The target is a DUF2384 domain-containing protein from Aeromonas, possibly a single domain of a longer chain. Its binding site comprises a largely helical stretch near the N-terminus and a second helix-and-loop segment farther along the chain. The binder is a nanobody of 113 residues.

Target sequence: MPCDPLGAHQWIVAGVAPDIVYRLAELMKTDVGTVCQWADIGQSTLARKLRIAAPLSISQGARVYGVAQALDAALVFHRNDTVKTLSWLNRTAWGLGGVAPAKLLATPMGVQAVVDLVGRIRHGVCL

Starting nanobody: DVQLQASGGGSVQAGGSLRLSCVASQNISSDYTVGWYRQVPGSQRERVALILSDRIDYAGSVEGRFTISRDNAKNSIYLQMNNLKPEDSAVYYCRAGLYVNYWGQGTQVTVSS

Predicted structure:
């Protein structure tokens, strides 16, 4: 995935393949439904787009990119321990106003809040 | 830039078999999603079979009759089509990709009753 803002924009506008959602689920050793919840994408919509080889919409692709940024920051913070990372994502955090990080991943502002919470700026990070 | 070349299409009678091949111009790693889609004129392209990581996903209409496989050493993707039916007639396209998907030009399959 592109790690710079301009490259990310161009990739998203060109049409993100729905396959990326499945790859994120695999990365986190979790199910695709969980990643769909993080990115606010209907699981039936995702399945249909995969079936007909349609790209994600610009808004869906942007949400998936944001999820990937947050997951990368959280994995780095937890030294790539997926079990600890998933547990942390689902736990309410005082630094997020009592909301779990997993509830904030569908907006760029929420993604930024999660990335800031782990104390790192994720400009230019590639998966 | 990966280029995909599909081959193996043709005309067969119902009940017959065909084997489609798709060769990539570059190494396709095991991470790549690979698969076959098909399209009849006037319809949307539809999934026939996909390999997503270690999972294989078939359209219900072809399950049990079609088998997808890949040979990473030969940069090739295959579709074995058995017990072909007239409704299987279509242009078959291979795809491969990690974050960006690449498509073959297609190969025509025609099944006559």
């Amino acid at each position: 995935m592109p790690c710079d803002p301009l490259g990310a924009h161009q990739w998203i506008v060109a049409g993100v393949a729905p396959d990326i959602v499945y790859r994120l689920a695999e990365l986190m050793k979790t199910d695709v439904g969980t990643v769909c919840q993080w990115a606010d994408i209907g699981q039936s919509t995702l399945a249909r787009k995969l079936r007909i080889a349609a790209p994600l919409s610009i808004s869906q692709g942007a949400r998936v990119y944001g999820v990937a940024q947050a997951l990368d920051a959280a994995l780095v913070f937890h030294r790539n321990d997926t079990v600890k990372t998933l547990s942390w994502l689902n736990r309410t955090a005082w630094g997020l106003g009592g909301v779990a990080p997993a509830k904030l991943l569908a907006t760029p502002m929420g993604v930024q809040a999660v990335v800031d919470l782990v104390g790192r700026i994720r400009h230019g990070v590639c998966l | 830039d990966v280029q995909l070349q599909a081959s193996g299409g043709g005309s067969v009678q119902a009940g017959g078999s065909l084997r489609l091949s798709c060769v990539a111009s570059q190494n396709i790693s095991s991470d790549y999603t690979v698969g076959w889609y098909r399209q009849v004129p006037g319809s949307q392209r539809e999934r026939v079979a996909l390999i997503l990581s270690d999972r294989i996903d078939y359209a219900g209409s072809v399950e049990g009759r079609f088998t997808i496989s890949r040979d990473n050493a030969k940069n090739s993707i295959y579709l074995q089509m058995n017990n072909l039916k007239p409704e299987d007639s279509a242009v078959y396209y291979c795809r491969a990709g990690l974050y960006v998907n690449y498509w073959g030009q297609g190969t025509q399959v025609t099944v006559s009753s």

Residues are numbered sequentially along each chain, not by an antibody convention. All structures and outcomes here are computed predictions, and none has been measured at the bench.

At the start, the nanobody's CDR loops face target Met1, Asp19, Ile20, Tyr22, Arg23 and Glu26, while its framework lies against the target segment from Leu50 to Ala53. Every change is made in the nanobody, and each design is compared with its parent, the best design up to that point.

The first design carries Leu52Ile in CDR2, where the leucine rests against target Tyr22. Predicted binding after this change improves, and the design becomes the parent. The isoleucine keeps the Tyr22 contact and also reaches target Asp19 and Leu50. Its branch, nearer the backbone, probably fits this surface better, enough to outweigh the loss of Ser53's hydrogen bond to target Glu26 and Tyr99's contact with target Ile20.

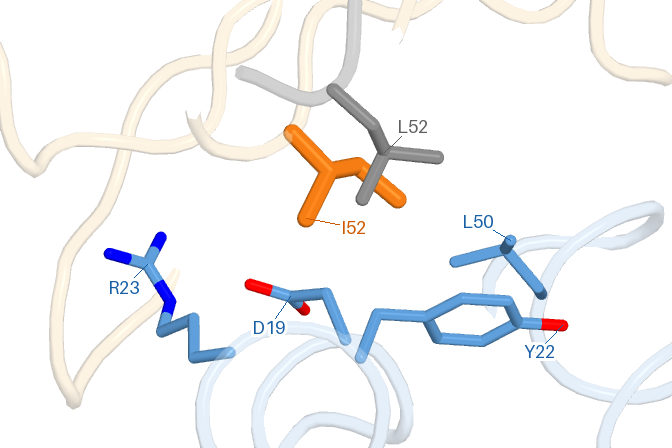
Leu52Ile is shown with target Asp19, Tyr22, Arg23 and Leu50, with the old side chain in gray, the new one in orange and target residues in blue. Here and below, any dashes link polar atoms that lie close in one sampled model; the description keeps to bonds found in a majority of the models.

Here Thr33Glu is examined. This CDR1 threonine lies against target Asp19 and hydrogen-bonds to both it and Arg23. Predicted binding is greatly diminished, and threonine stays. No reliable placement of the nanobody emerges, so the new contacts are unknown. A likely cause is that a compact hydrogen-bond donor gives way to a longer, negative side chain beside the negative Asp19.

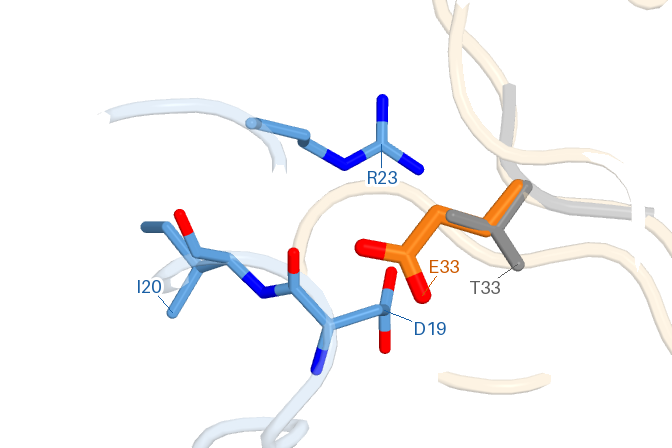
Thr33Glu, laid onto the parent's pose, is shown with target Asp19, Ile20 and Arg23.

Tyr99Phe removes a hydroxyl from CDR3. The tyrosine sits against target Met1 and Trp11, hydrogen-bonding to the backbone of Met1 and, through its own backbone, to Trp11. Per the model, binding moves sharply downward, and the parent is retained. Phenylalanine contacts Met1, Trp11 and Ile20 and makes a backbone hydrogen bond with target Ala17, but both earlier bonds are gone. In this version of the loop, the new contacts apparently cannot replace them.

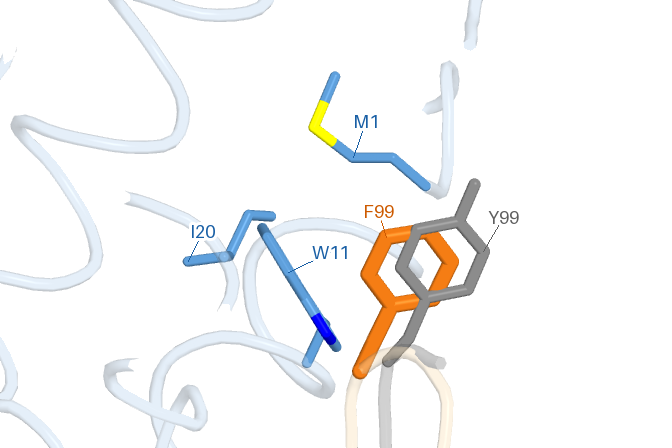
Tyr99Phe is shown with target Met1, Trp11 and Ile20.

In Ser53Asp, the CDR2 serine being replaced only grazes target Arg23 and Glu26. Predicted binding deteriorates severely, and the change is dropped. The complex cannot be modelled with confidence. Although Arg23 offers a positive partner, repulsion between the new carboxylate and Glu26 may dominate.

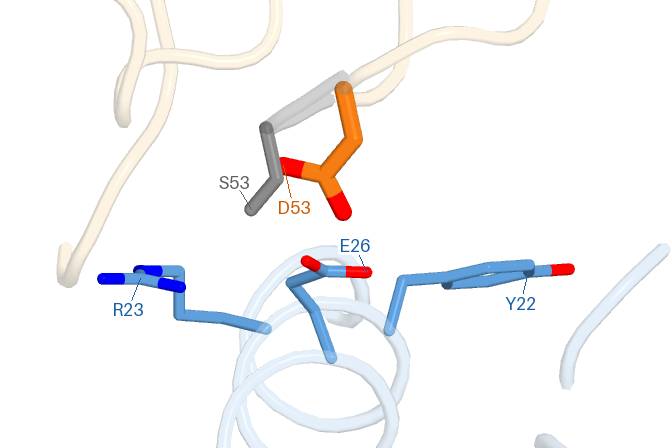
Ser53Asp is shown with target Tyr22, Arg23 and Glu26.

The next design examines Arg55Lys, also in CDR2, where the arginine leans on target Tyr22. Predicted binding is essentially unaffected, so the parent stands. Lysine lies against target Glu26 instead, and Tyr99 loses its packing against target Trp11. Both side chains are long and positive, which may make them interchangeable here.

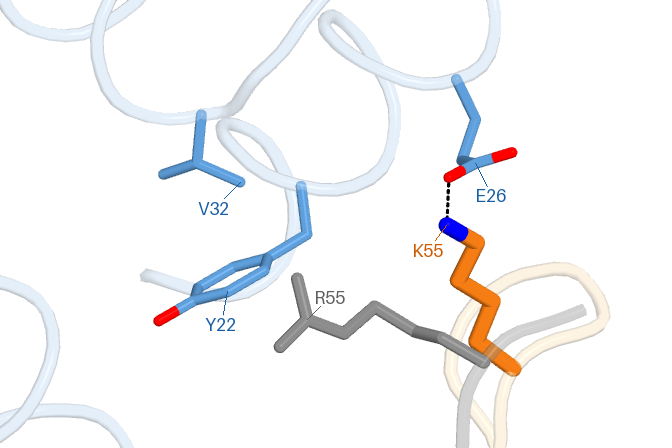
Arg55Lys is shown with target Tyr22, Glu26 and Val32.

Asn101Gln lengthens a CDR3 amide that only brushes target Ala17 and Asp19. Modelled binding moves upward, and this design is the new parent. Glutamine settles against Ala17, while Thr33 gives up its hydrogen bond to target Arg23. The extra methylene probably lets the side chain close a gap without introducing charge near Asp19.

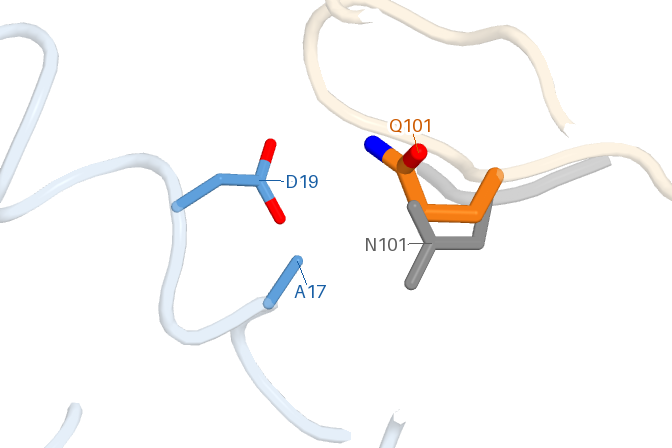
Asn101Gln is shown with target Ala17 and Asp19.

Ser53Glu replaces a serine that now rests against target Glu26. Predicted binding deteriorates, and serine is kept. The glutamate contacts Arg23 and Glu26 and forms a salt bridge with Arg23, and Thr33 regains its bond to that arginine. Greater reach toward Arg23 may explain why glutamate costs less than aspartate did, but either acid puts negative charge beside Glu26. A new salt bridge need not be a net gain.

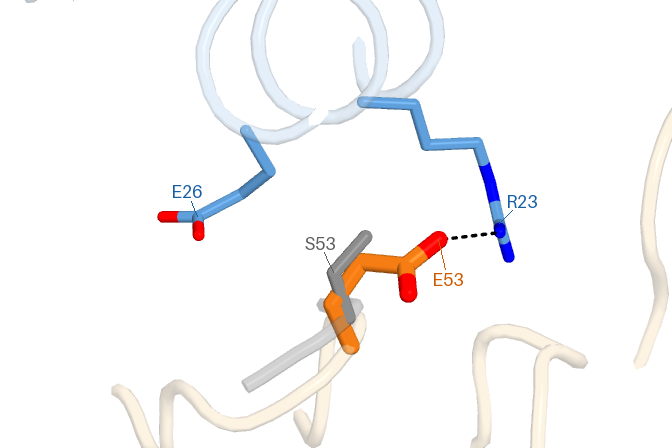
Ser53Glu is shown with target Arg23 and Glu26.

Here Asp31Tyr + Arg95Ile + Tyr99Phe is examined. In the parent, the backbone of Asp31 hydrogen-bonds to target Arg23, Arg95 forms a salt bridge with target Asp19, and Tyr99 packs and bonds with target Met1 and Trp11. Predicted binding is diminished, and the set is discarded. The nanobody adopts a different pose, in which Tyr31 and Ile95 have no lasting contacts and Phe99 meets target Met1, Ala68 and Asp72. Losing the salt bridge could help unseat it, but the three changes cannot be judged separately.

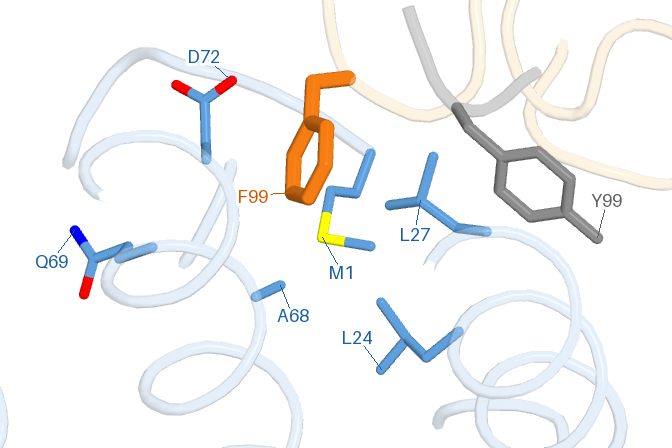
Tyr99Phe is shown with target Met1, Leu24, Leu27, Ala68, Gln69 and Asp72, with the parent laid onto the new pose.

Ser53Val + Tyr99Phe + Val100His alters two loops together. Ser53 lies against target Glu26, Tyr99 holds target Met1 and Trp11, and Val100 has no consistent partner. Per the model, binding moves upward, and all three changes pass into the parent.

Val53 packs against target Tyr22 and Glu26 without adding charge. Phe99 contacts target Trp11 and Ile20 and makes the backbone bond with Ala17, while His100 lies against target Trp11 and Ala14 and hydrogen-bonds to the backbone of Trp11. Elsewhere, Gln101 packs on target Ala53 and bonds to its backbone, framework Tyr37 gains contact with target Ile52, and the nanobody's own Ile52 leaves target Leu50. No single change can take the credit. Since Tyr99Phe alone was strongly unfavorable, its effect seems to depend on context, perhaps because His100 supplies a replacement polar anchor.

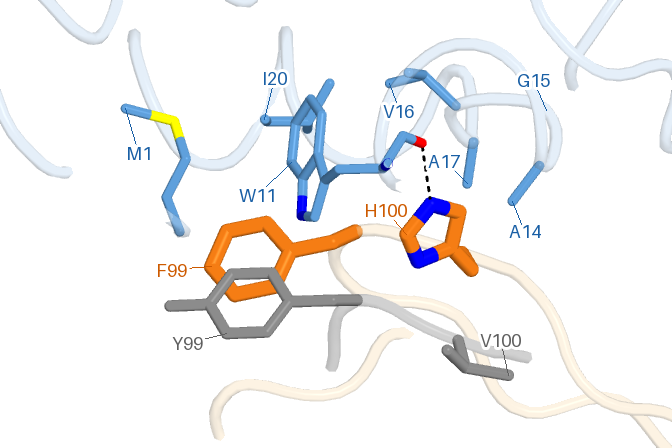
Tyr99Phe + Val100His is shown with target Met1, Trp11, Ala14, Gly15, Val16, Ala17 and Ile20.

Arg55Ile exchanges an arginine that now just skims target Tyr22. Predicted binding deteriorates, and arginine remains. Isoleucine finds no stable contact, Tyr37 separates from target Ile52, and Val53 from Tyr22. Given that lysine was tolerated, a long, positive side chain may help near Glu26 even with little direct contact.

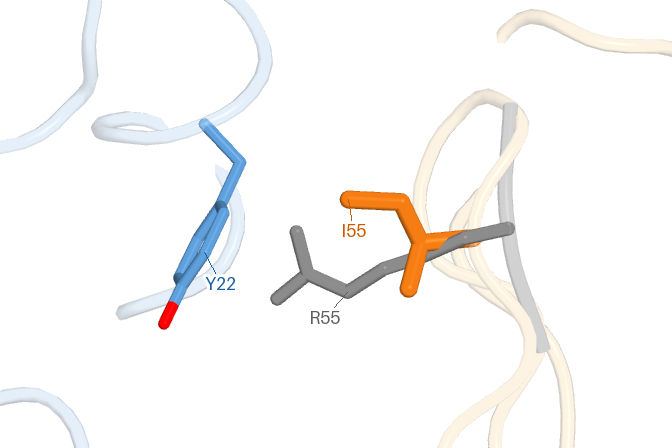
Arg55Ile is shown with target Tyr22.

Here Gly97Ala is examined, at a CDR3 glycine in marginal contact with target Asp19. Predicted binding is enhanced, and the design becomes the parent. Alanine itself only grazes target Ala17 and Asp19, but Phe99 gains contact with target Met1, while Leu98 no longer lies against Arg23. Because alanine allows fewer backbone conformations than glycine, the benefit may come from steadying the loop.

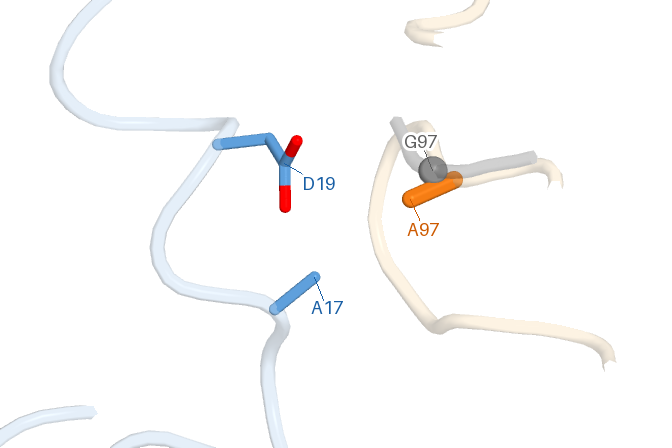
Gly97Ala is shown with target Ala17 and Asp19.

Ala97His places a ring where that methyl group lightly meets target Ala17 and Asp19. Modelled binding moves downward, so alanine is retained. Histidine packs against both residues and hydrogen-bonds to Asp19, and in CDR2, Ile52 gains target Arg23 while Arg55 gains Tyr22 and Glu26. However, Thr33 loses its bond to Asp19, Tyr37 leaves target Ile52, and Val53 leaves Tyr22. The ring appears to win its contacts by disturbing more useful ones.

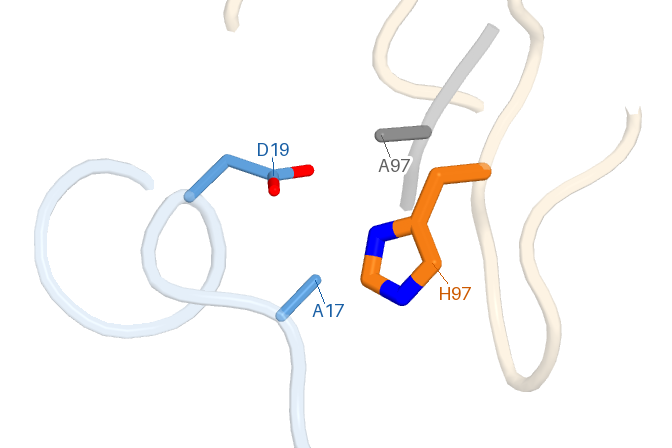
Ala97His is shown with target Ala17 and Asp19.

Leu98Ile alters the neighboring residue, which has only glancing contact with target Ala17, Asp19 and Ile20. Predicted binding remains comparable, and the parent is unchanged. Isoleucine likewise skims Asp19 and Ile20, and Phe99 slips off target Met1. So loosely engaged a position probably cannot distinguish the two isomers.

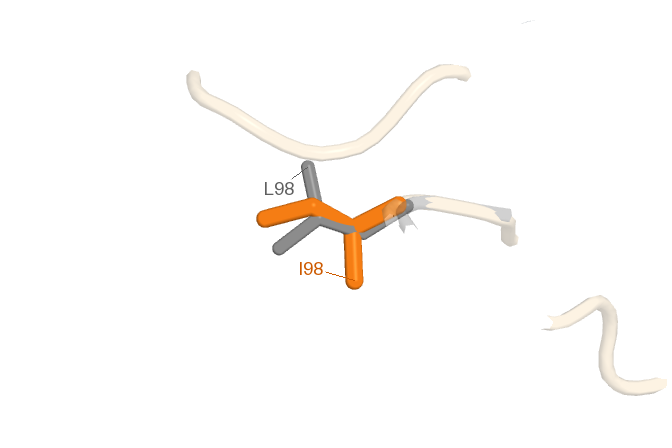
Leu98Ile is shown with no target residue close enough to be drawn.

Arg55Lys is now examined in the current parent, whose arginine is only just in reach of target Tyr22. Predicted binding is again about the same, and arginine stays. Lysine makes no persistent contact, and Phe99 loses target Met1. The result fits a role for charge or length at this position, with no particular contact required.

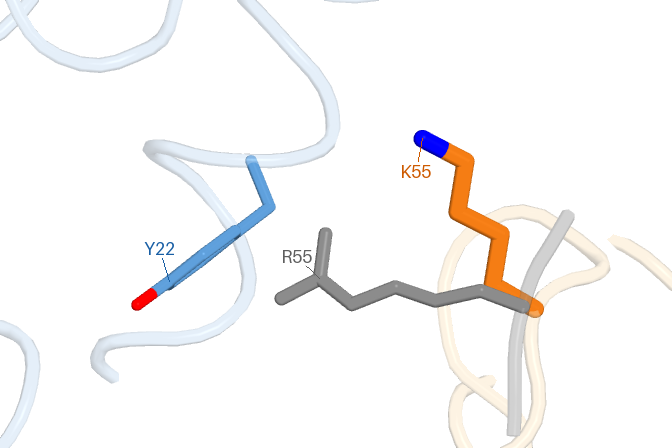
Arg55Lys is shown with target Tyr22.

Ala97Val adds two methyl groups to the alanine at the edge of target Ala17 and Asp19. Per the model, binding moves downward, and the change is not kept. Valine merely brushes those residues and Arg23. Phe99 trades its backbone bond with Ala17 for one with target Trp11, and, as with histidine at 97, Thr33 loses its bond to Asp19 and Val53 loses target Tyr22. The shared losses suggest there is room for little more than alanine.

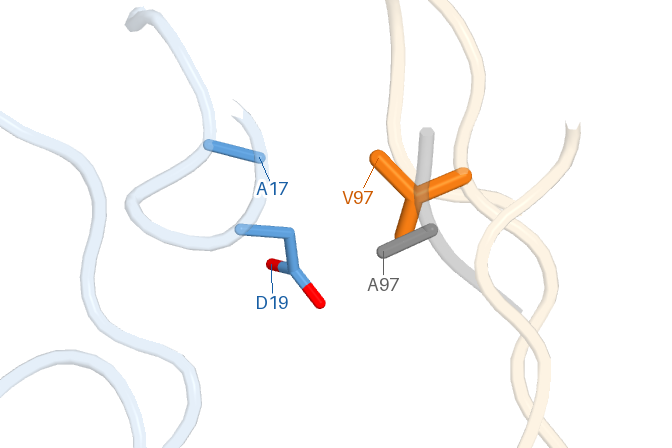
Ala97Val is shown with target Ala17 and Asp19.

Phe99Leu replaces the ring that spans target Met1, Trp11 and Ile20, at a residue whose backbone bonds to Ala17. Predicted binding deteriorates, and phenylalanine remains. Leucine preserves the backbone bond but packs only against Trp11, and His100 shifts its hydrogen bond from the backbone of Trp11 to that of target Gly15. The smaller side chain probably covers too little of this hydrophobic patch.

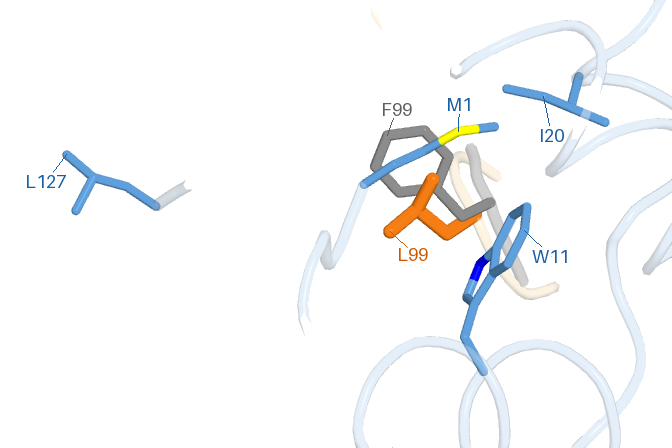
Phe99Leu is shown with target Met1, Trp11, Ile20 and Leu127.

Here Val53His + Phe99Met + His100Trp is examined. In the parent, Val53 contacts target Tyr22, Arg23 and Glu26, Phe99 covers the hydrophobic patch and bonds to Ala17, and His100 lies against target Trp11 and Ala14, bonding to the Trp11 backbone. Predicted binding is greatly diminished, and the parent stands. His53 touches only Glu26. Met99 reaches target Met1, Pro2 and Trp11, with a backbone bond to Trp11, but loses Ile20 and Ala17. Trp100 keeps the packing without the hydrogen bond, and Gln101 no longer packs on target Ala53. These losses plausibly add up, though the share of each change is unknown.

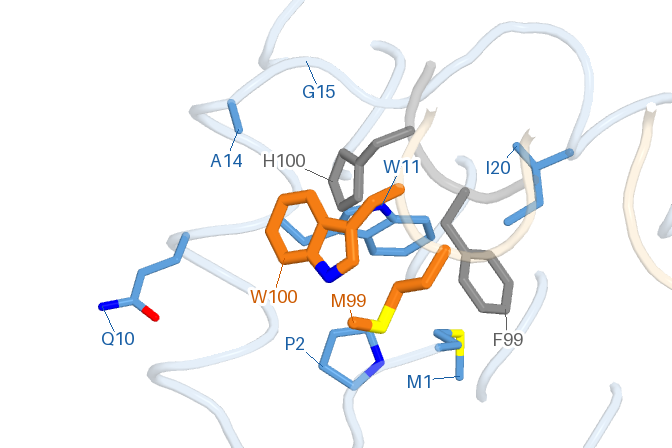
Phe99Met + His100Trp is shown with target Met1, Pro2, Gln10, Trp11, Ala14, Gly15 and Ile20.

The best design overall is the one completed by Gly97Ala, which carries Leu52Ile + Ser53Val + Gly97Ala + Tyr99Phe + Val100His + Asn101Gln. Its predicted binding is far better than that of the starting nanobody, and its interface is modelled with confidence.

Final nanobody: DVQLQASGGGSVQAGGSLRLSCVASQNISSDYTVGWYRQVPGSQRERVALIIVDRIDYAGSVEGRFTISRDNAKNSIYLQMNNLKPEDSAVYYCRAALFHQYWGQGTQVTVSS

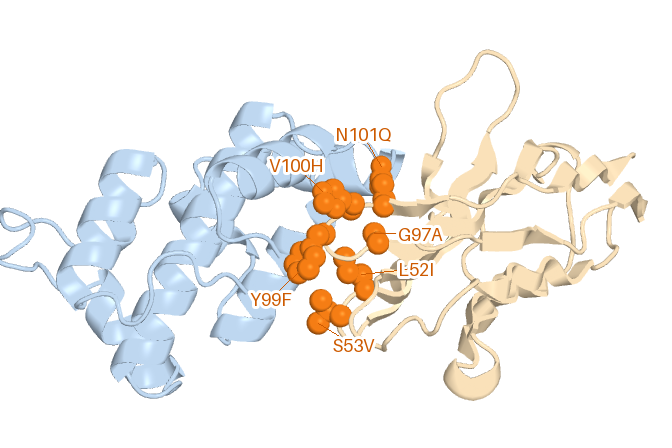
The whole final complex is shown with the target in pale blue, the nanobody in pale orange and the side chains that differ from the start as orange spheres.

Against this target, the predictions favor a nanobody that meets target Asp19 with a small hydrogen-bonding residue, Thr33, and a positive partner, Arg95. Target Tyr22 and its neighbors suit compact, branched hydrophobic residues at nanobody positions 52 and 53, with arginine or lysine at 55. The patch of target Met1, Trp11 and Ile20 suits an aromatic ring at 99, with phenylalanine favored only in the company of His100 and Val53. Alanine is preferred at 97 and glutamine at 101, while 98 accepts leucine or isoleucine. Framework Tyr37, Gln44, Arg47 and Trp103, together with Leu50 of CDR2, hold the target segment from Leu50 to Ala53, and the backbones of Ser30 and Asp31 bond to target Arg23, though none of these is varied on its own.

The predictions argue against acidic side chains at 33 and 53, beside target Asp19 and Glu26, and against isoleucine at 55, bulk at 97 and leucine in place of the ring at 99. They also disfavor adding a contact at the expense of the hydrogen bonds and packing around it.